The starting design is a 90-residue minibinder against a type III restriction enzyme from Pseudomonadota, possibly a single domain of it. Its second helix lies across target strands and a helix, flanked by its first and third helices.

Target: MVADTKKWEQSAAFLLDSHSGVKRWVKNDRLGFTIPYRQRGLLARYIPDFIVVTDRDENVIVEIKGQVTDDADAKAKAAERWVEAVNRLGGHGVWRYLLVEDPGRLGIQLNEFTCSKWDEGPFQLT

Starting design: DEEEEEEFLELLRRVKRAAEELADEDGFESSEFYHALLFATLFKRVSSLYAYKPDGSDSDSDSSSFRSVFRRFLRRYARYESYLFRIFSQ

This is the structural model for those sequences.
Amino acid sequence: MVADTKKWEQSAAFLLDSHSGVKRWVKNDRLGFTIPYRQRGLLARYIPDFIVVTDRDENVIVEIKGQVTDDADAKAKAAERWVEAVNRLGGHGVWRYLLVEDPGRLGIQLNEFTCSKWDEGPFQLT
Amino acid sequence: DEEEEEEFLELLRRVKRAAEELADEDGFESSEFYHALLFATLFKRVSSLYAYKPDGSDSDSDSSSFRSVFRRFLRRYARYESYLFRIFSQ
Repeated sequence: MVADTKKWEQSAAFLLDSHSGVKRWVKNDRLGFTIPYRQRGLLARYIPDFIVVTDRDENVIVEIKGQVTDDADAKAKAAERWVEAVNRLGGHGVWRYLLVEDPGRLGIQLNEFTCSKWDEGPFQLT
Repeated sequence: DEEEEEEFLELLRRVKRAAEELADEDGFESSEFYHALLFATLFKRVSSLYAYKPDGSDSDSDSSSFRSVFRRFLRRYARYESYLFRIFSQ
């Protein structure tokens, strides 16, 4: 059971709905979006977690860092390479990549890509 | 209907050509780039359908309908799966 993954997913979805700099978002669950990469010469597929459209009209691939994986660096490098290639090609919107290591930092980290900023509010209790 | 289908087929041809160009430059199979580019193209189209919507923070159909509209859009394009296969195989 992936209960911890579901908690992360639910927290991210709630924050994405709450972030004023987020216009639209979609969970990449069975949508067929994969990014090719090479691991030790073999072609593999990377499946990012979310795609977020910001108020800058940029498409941000959001990856929520999971537990230990041997492929983590290769996947991140492939995502950044894909984004650069798509942006270079043009005509498919502007794409960005964001690796989120802590669900509590998703809003602050996403601020890098938005005009409207999310904050934790004036007061945080406990 | 005929106009929409012809526009869609033209879109698929452009995506196929772009995927072949990127695959040549980056050393990947064009089919892997094609799927990623098709997704990006469809995602952009769905996002643009919401571009002229007045900002209504009270609009009850926006966030949930975006995901459902996008999934419906993908299913519509899946009807052309055999055509995509033929185009991609040539």

All structures and binding effects here are computed estimates, and nothing has been measured. Each mutant is built on the running best and compared with it.

## Mutant 1: T41S

Binder T41, in helix 2, only grazes target H92. Against the running best, T41S ties on predicted affinity and is not kept. The serine hydrogen-bonds to H92, but this polar contact apparently adds little.

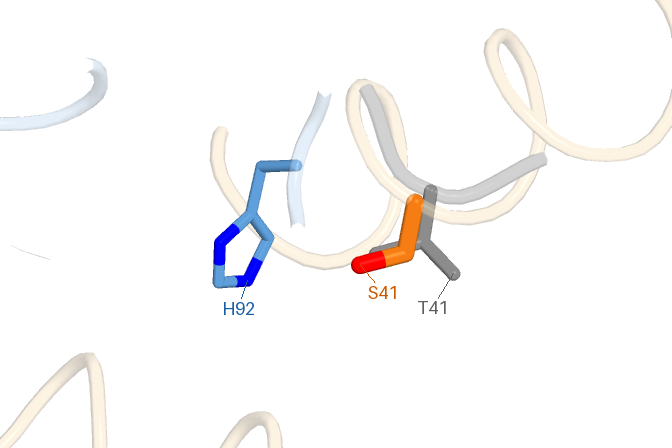
T41S beside target H92, with the old side chain gray, the new one orange and target residues blue. These views use one predicted model apiece and draw its polar contacts as dashes; the description keeps to bonds found in a majority of the models.

## Mutant 2: F28W, F43L, R71F

Binder loop residue F28 rests on target P36, Y37, R38, L43 and R81. Binder F43 covers target V26, I51, V53, N59 and W95, while binder R71 brushes target D29 and L31. The modelled interface after these substitutions is plausibly less stable. No reliable placement emerges. Resizing two well-packed rings may be responsible, but neither change is isolated.

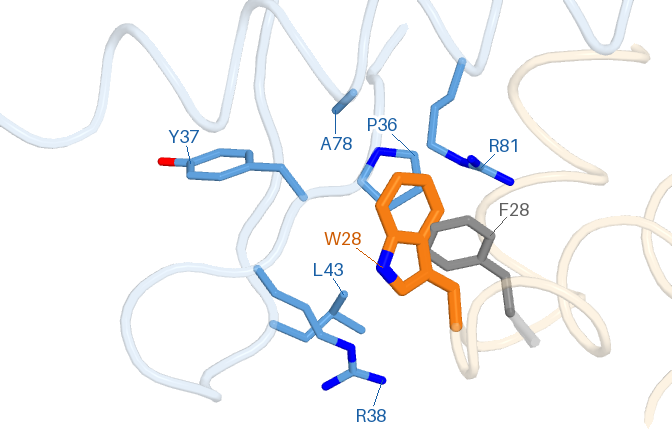
F28W with target P36, Y37, R38, L43 and R81.

## Mutant 3: L22M, E32F, R71K

Binder L22 sits against target A85, binder E32 lies on target P36 and L43, and binder R71 is peripheral. This variant is predicted to bind less strongly than the running best. Its position on the target is uncertain, so contacts cannot identify the culprit.

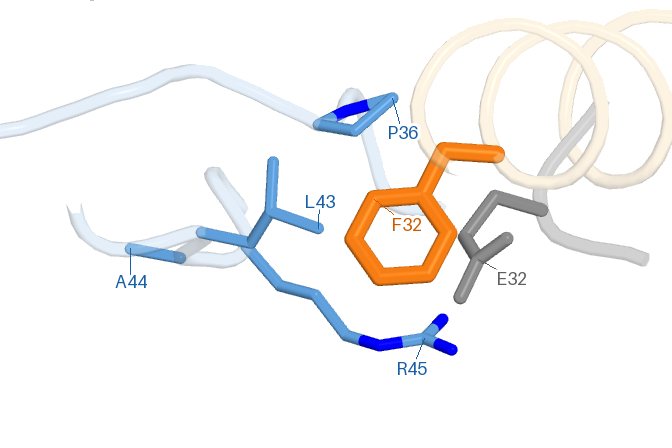
E32F near target P36, L43 and R45.

## Mutant 4: L22E

Here binder L22, the helix 1 contact with target A85, changes alone. The computed effect is unfavorable for binding, and no dependable pose results. A carboxylate is probably a poor replacement for leucine against a nonpolar patch.

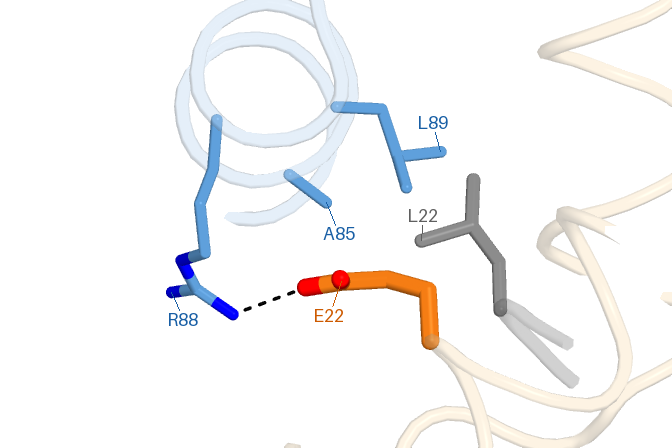
L22E near target A85, R88 and L89.

## Mutant 5: A40Y

Binder A40, in helix 2, nestles against target W82 and W95. Against the running best, A40Y loses on predicted affinity. The complex cannot be modelled with confidence, likely because the tryptophans leave room for a methyl group but not a ring.

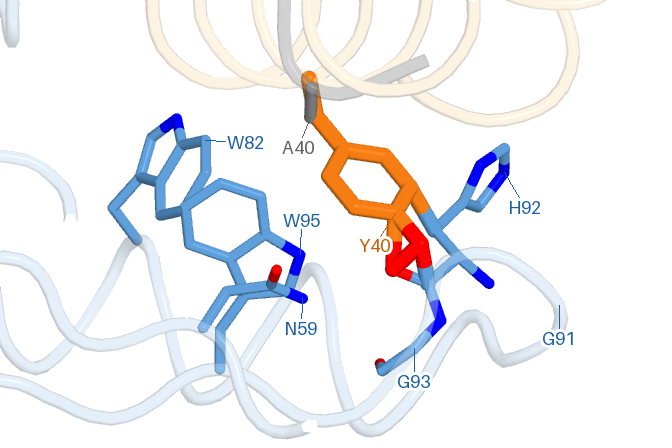
A40Y with target W82, H92 and W95.

## Mutant 6: L22Q, G27T, E32K

Binder L22 touches target A85, the backbone of binder G27 hydrogen-bonds to target R38, and binder E32 lies on target P36 and L43. The predicted interface is plausibly less stable, with no trustworthy pose. Glutamine makes position 22 polar, threonine may strain the loop, and lysine brings positive charge near target arginines; any could matter.

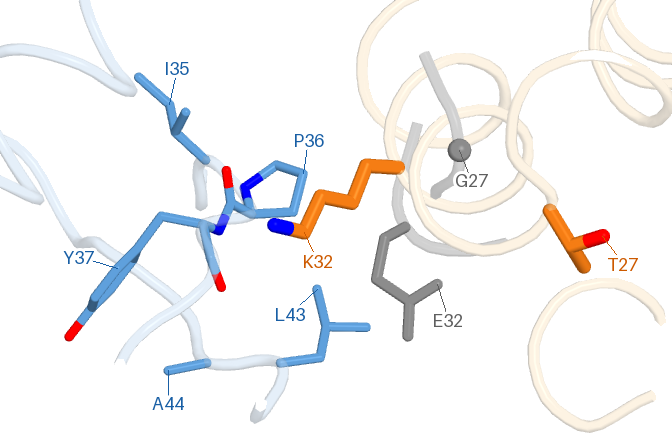
E32K and G27T, laid onto the earlier design's pose, near target P36, Y37 and L43.

## Mutant 7: F66W, R67L

In helix 3, binder F66 leans on target R24 and V26, and binder R67 just reaches V26. It seems from the prediction that this variant binds about as strongly as the running best, which stays. The tryptophan keeps both partners and the leucine settles onto target V26, but binder F43 loses that valine. The contact may simply have changed hands.

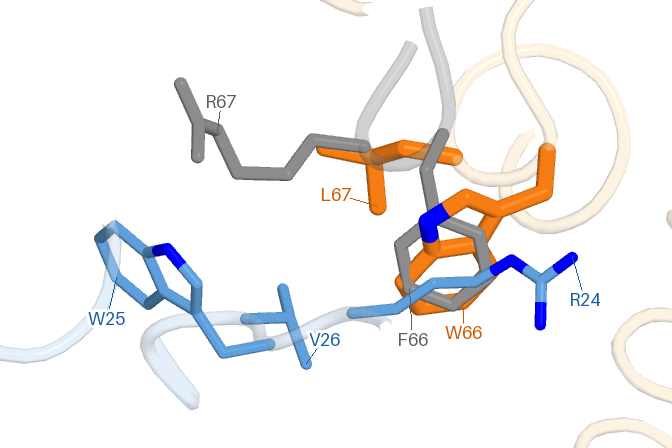
R67L and F66W beside target R24, W25 and V26.

## Mutant 8: A40L, F70Y

Binder A40 faces target W82 and W95, and binder F70 rests on target L31. The expected effect on binding is unfavorable, and the binder finds no convincing position. Crowding at 40 would fit the A40Y result, though the added hydroxyl at 70 could contribute.

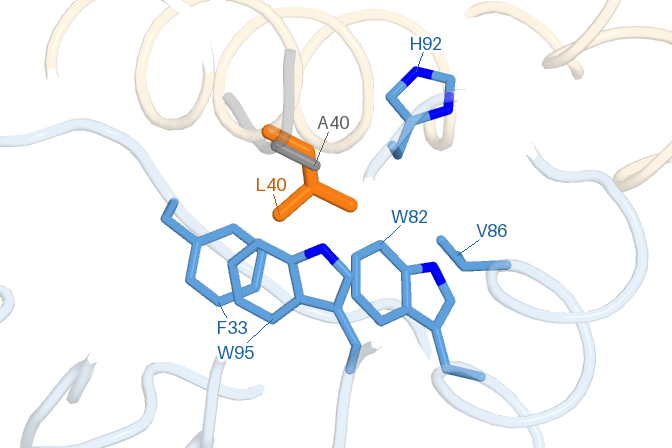
A40L among target F33, W82, V86 and W95.

## Mutant 9: D26S, S57G

Binder D26, at the end of helix 1, packs against target R81 and forms a salt bridge with it. Binder loop residue S57 has no lasting target contact. Against the running best, this pair wins on predicted affinity and is carried forward. Neither new residue holds a steady contact, although binder S47 gains a hydrogen bond to target R24. The contacts do not really explain the gain, but the salt bridge looks dispensable.

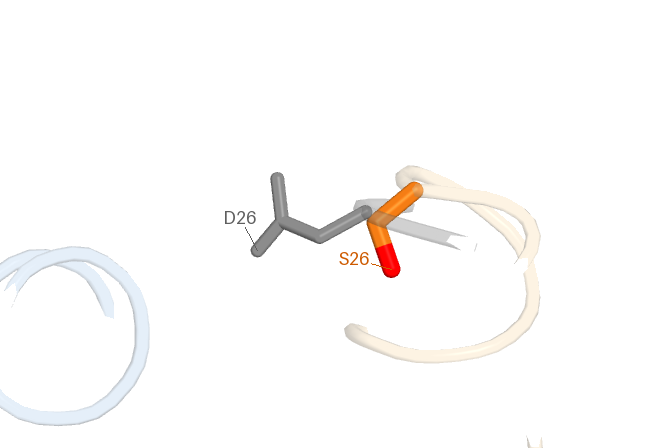
D26S, with the old binder laid onto the new pose and no target residue close enough to draw.

## Mutant 10: E32I, A40E, R71E

Binder E32 now touches target P36, binder A40 target W82 and W95, and binder R71 target L31. The computed interface after these substitutions is plausibly far less stable. No credible pose remains. Burying a larger, charged side chain between tryptophans is the obvious suspect, though it is not tested alone.

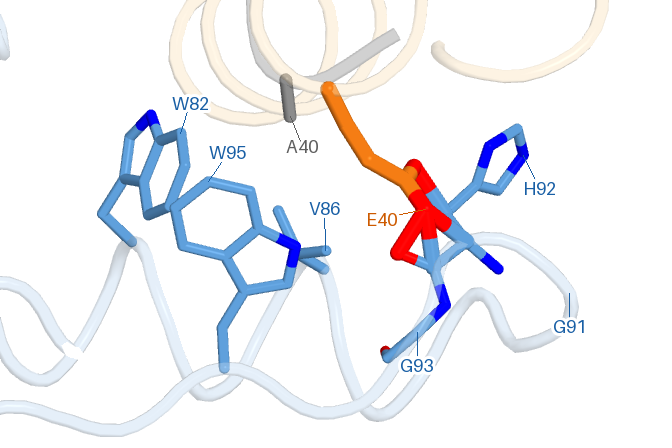
A40E near target W82, V86 and W95.

## Mutant 11: A36D

Binder A36, one turn before position 40, contacts target W82. The variant is expected to bind about as strongly as the running best and is set aside. The aspartate keeps W82 and adds a salt bridge to target R45, while binder H35 picks up target G32. However, hydrogen bonds from binder K44 to target G91 and binder S47 to target R24 disappear, so gains and losses may cancel.

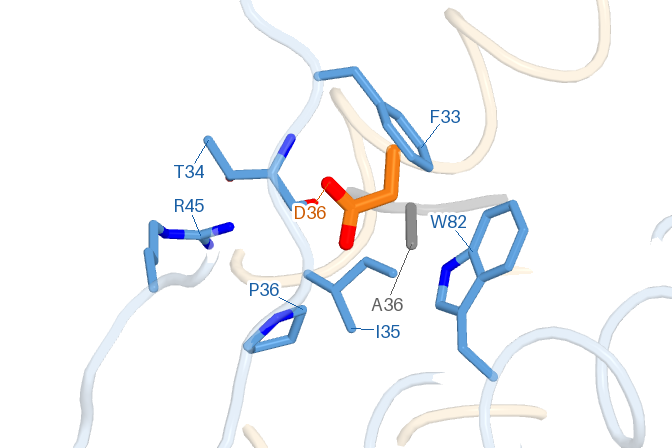
A36D with target F33, R45 and W82.

## Mutant 12: K44N, Y52L

Binder K44 hydrogen-bonds to the backbone of target G91 and lies along G91 and H92. Binder Y52 makes no consistent target contact. The predicted effect is favorable for binding, and both substitutions are kept. The asparagine sits against target H92 and G93, while the leucine stays off the interface. A shorter, neutral side chain may suit this loop, but an indirect effect of Y52L is also possible.

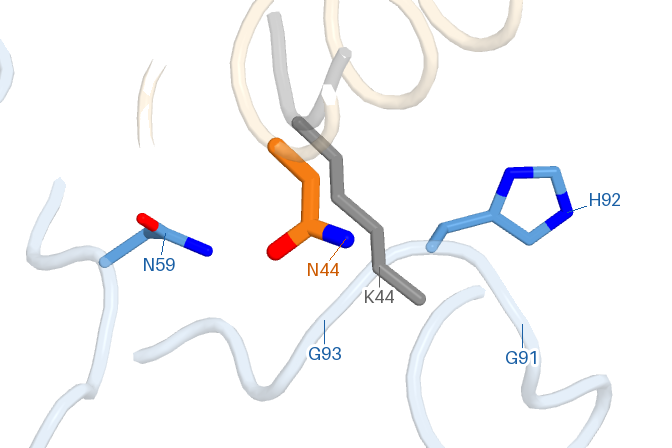
K44N near target N59, G91, H92 and G93.

## Mutant 13: F28E, A40L

Binder F28 currently rests on target R38, and binder A40 remains against target W82 and W95. Against the running best, this variant loses heavily on predicted affinity, and its placement is unresolved. Position 40 is again enlarged, and glutamate removes a nonpolar contact at 28; the nearby arginine apparently offers no rescue.

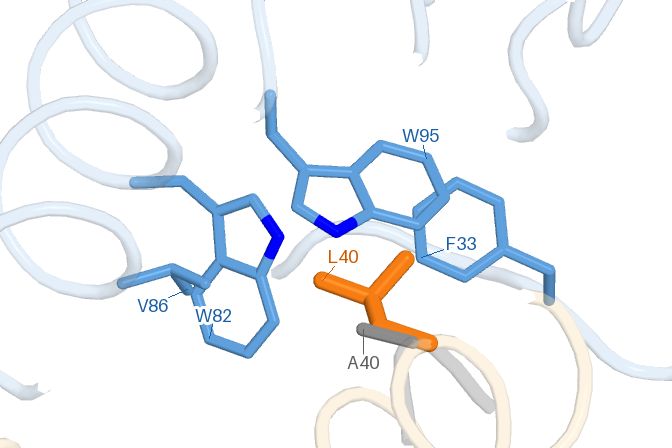
A40L with target F33, W82, V86 and W95.

## Mutant 14: A36S, F39W, T41V

All three sit in helix 2. Binder A36 touches target W82, binder F39 covers target L31, F33 and I51, and binder T41 now hydrogen-bonds to target H92. The modelled interface is plausibly more stable, making this the running best.

The serine hydrogen-bonds to target W82 and packs against it and target F33. The tryptophan keeps target F33 and I51 while hydrogen-bonding to the L31 backbone, and the valine rests on H92. Binder L22 and S26 also reach target R81. Adding hydrogen bonds while preserving packing probably helps, though no single substitution can take the credit.

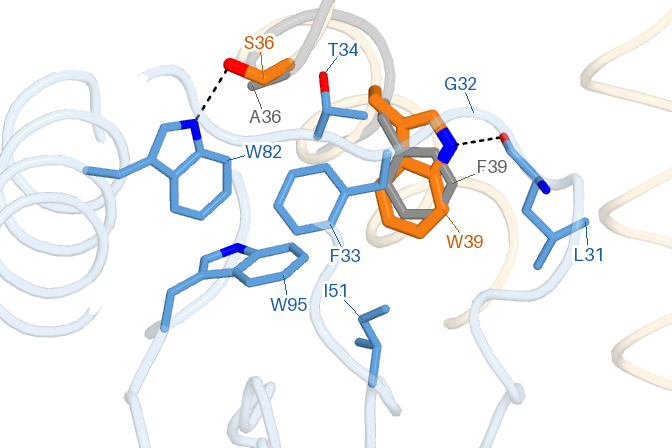
F39W and A36S with target L31, F33, I51 and W82.

## Mutant 15: F28L

Binder F28 now lies across target P36, Y37, R38 and L43. In the prediction, F28L seems to bind more strongly than the running best, and it is carried forward. Leucine keeps the same partners. Elsewhere, binder E21 gains a salt bridge to target R88 and binder S63 a hydrogen bond to target W25, while binder L37 leaves target V86. A smaller hydrophobic group may let the binder seat better.

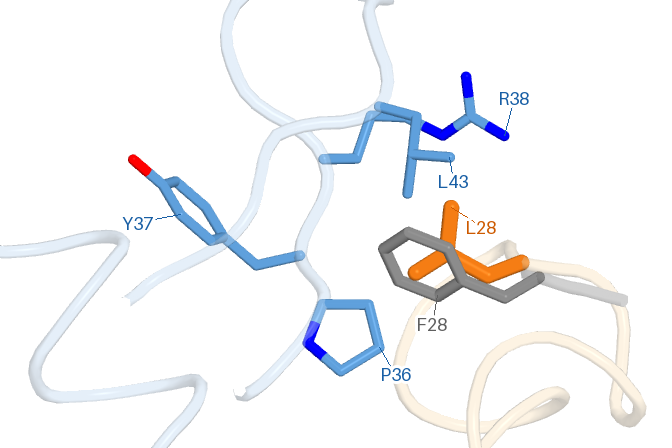
F28L against target P36, Y37, R38 and L43.

## Mutant 16: V15M, L28D, F66D

Binder V15 skims target L89, binder L28 occupies the patch around target P36, and binder F66 leans on target R24 and V26. The computed effect is strongly unfavorable for binding, with no well-defined pose. The likeliest cause is swapping two hydrophobic contacts for aspartates, even though each has a target arginine nearby.

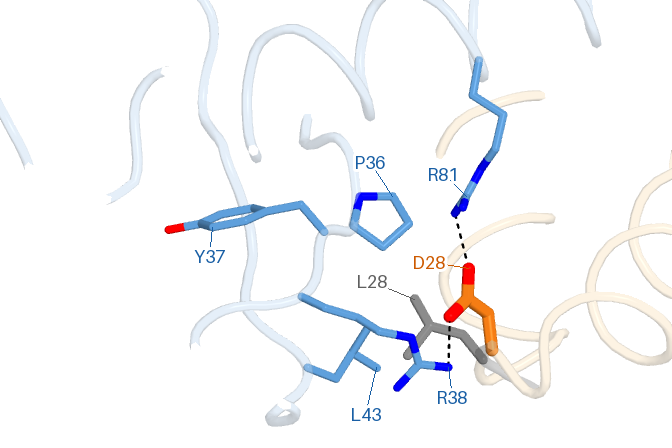
L28D near target P36, Y37, R38, L43 and R81.

## Mutant 17: S47W, G57Y

Binder S47 hydrogen-bonds to target R24, which binder G57 scarcely reaches. Against the running best, the pair loses on predicted affinity. The tryptophan packs against target R24 and V53 without that hydrogen bond, and the tyrosine finds no steady partner. Binder F43 loses target V26 and N59, and binder S36 loses target F33, suggesting that added bulk displaces helix 2.

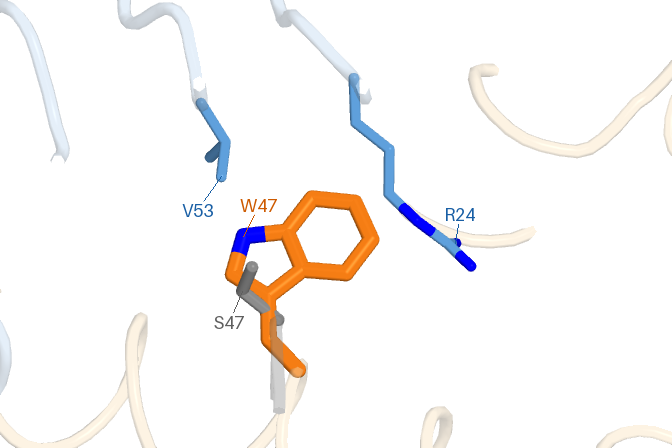
S47W beside target R24 and V53.

## The final design

The overall best is mutant 15, carrying D26S, F28L, A36S, F39W, T41V, K44N, Y52L and S57G. It is predicted to bind far better than the start, with a confidently modelled interface.

Final design: DEEEEEEFLELLRRVKRAAEELADESGLESSEFYHSLLWAVLFNRVSSLYALKPDGGDSDSDSSSFRSVFRRFLRRYARYESYLFRIFSQ

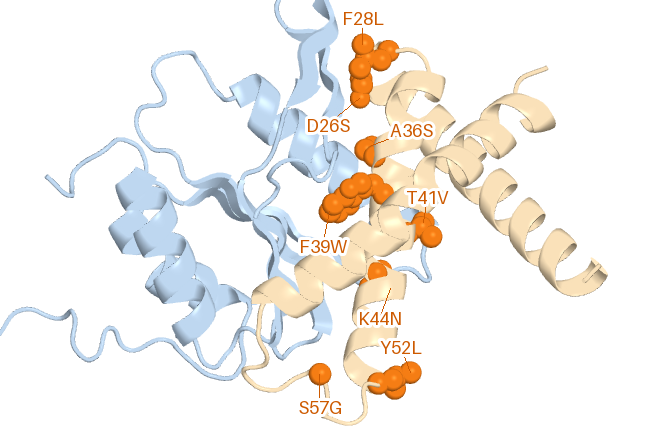
The final complex, with the target pale blue, the binder pale orange and side chains that differ from the start as orange spheres.

## What this target wants

The predictions favor a closely fitted helix 2. On the binder, that means alanine at 40 against target W82 and W95, with aromatics at 39 and 43 over the surface around target I51. The best combination also has serine at 36 and 47, hydrogen-bonding to target W82 and R24, and asparagine at 44 beside target H92.

On the flanks, they favor leucine at binder 22 against target A85, leucine at binder 28 by target P36, and an aromatic at binder 66 over target R24 and V26. Binder E21 and E25 pair with target R88 at the edge.

They disfavor enlarging binder position 40 or putting acids in place of hydrophobic contacts at 22 and, less certainly, 28 and 66. Bulk at 47 is also suspect. An extra salt bridge or hydrogen bond does not by itself guarantee better predicted binding.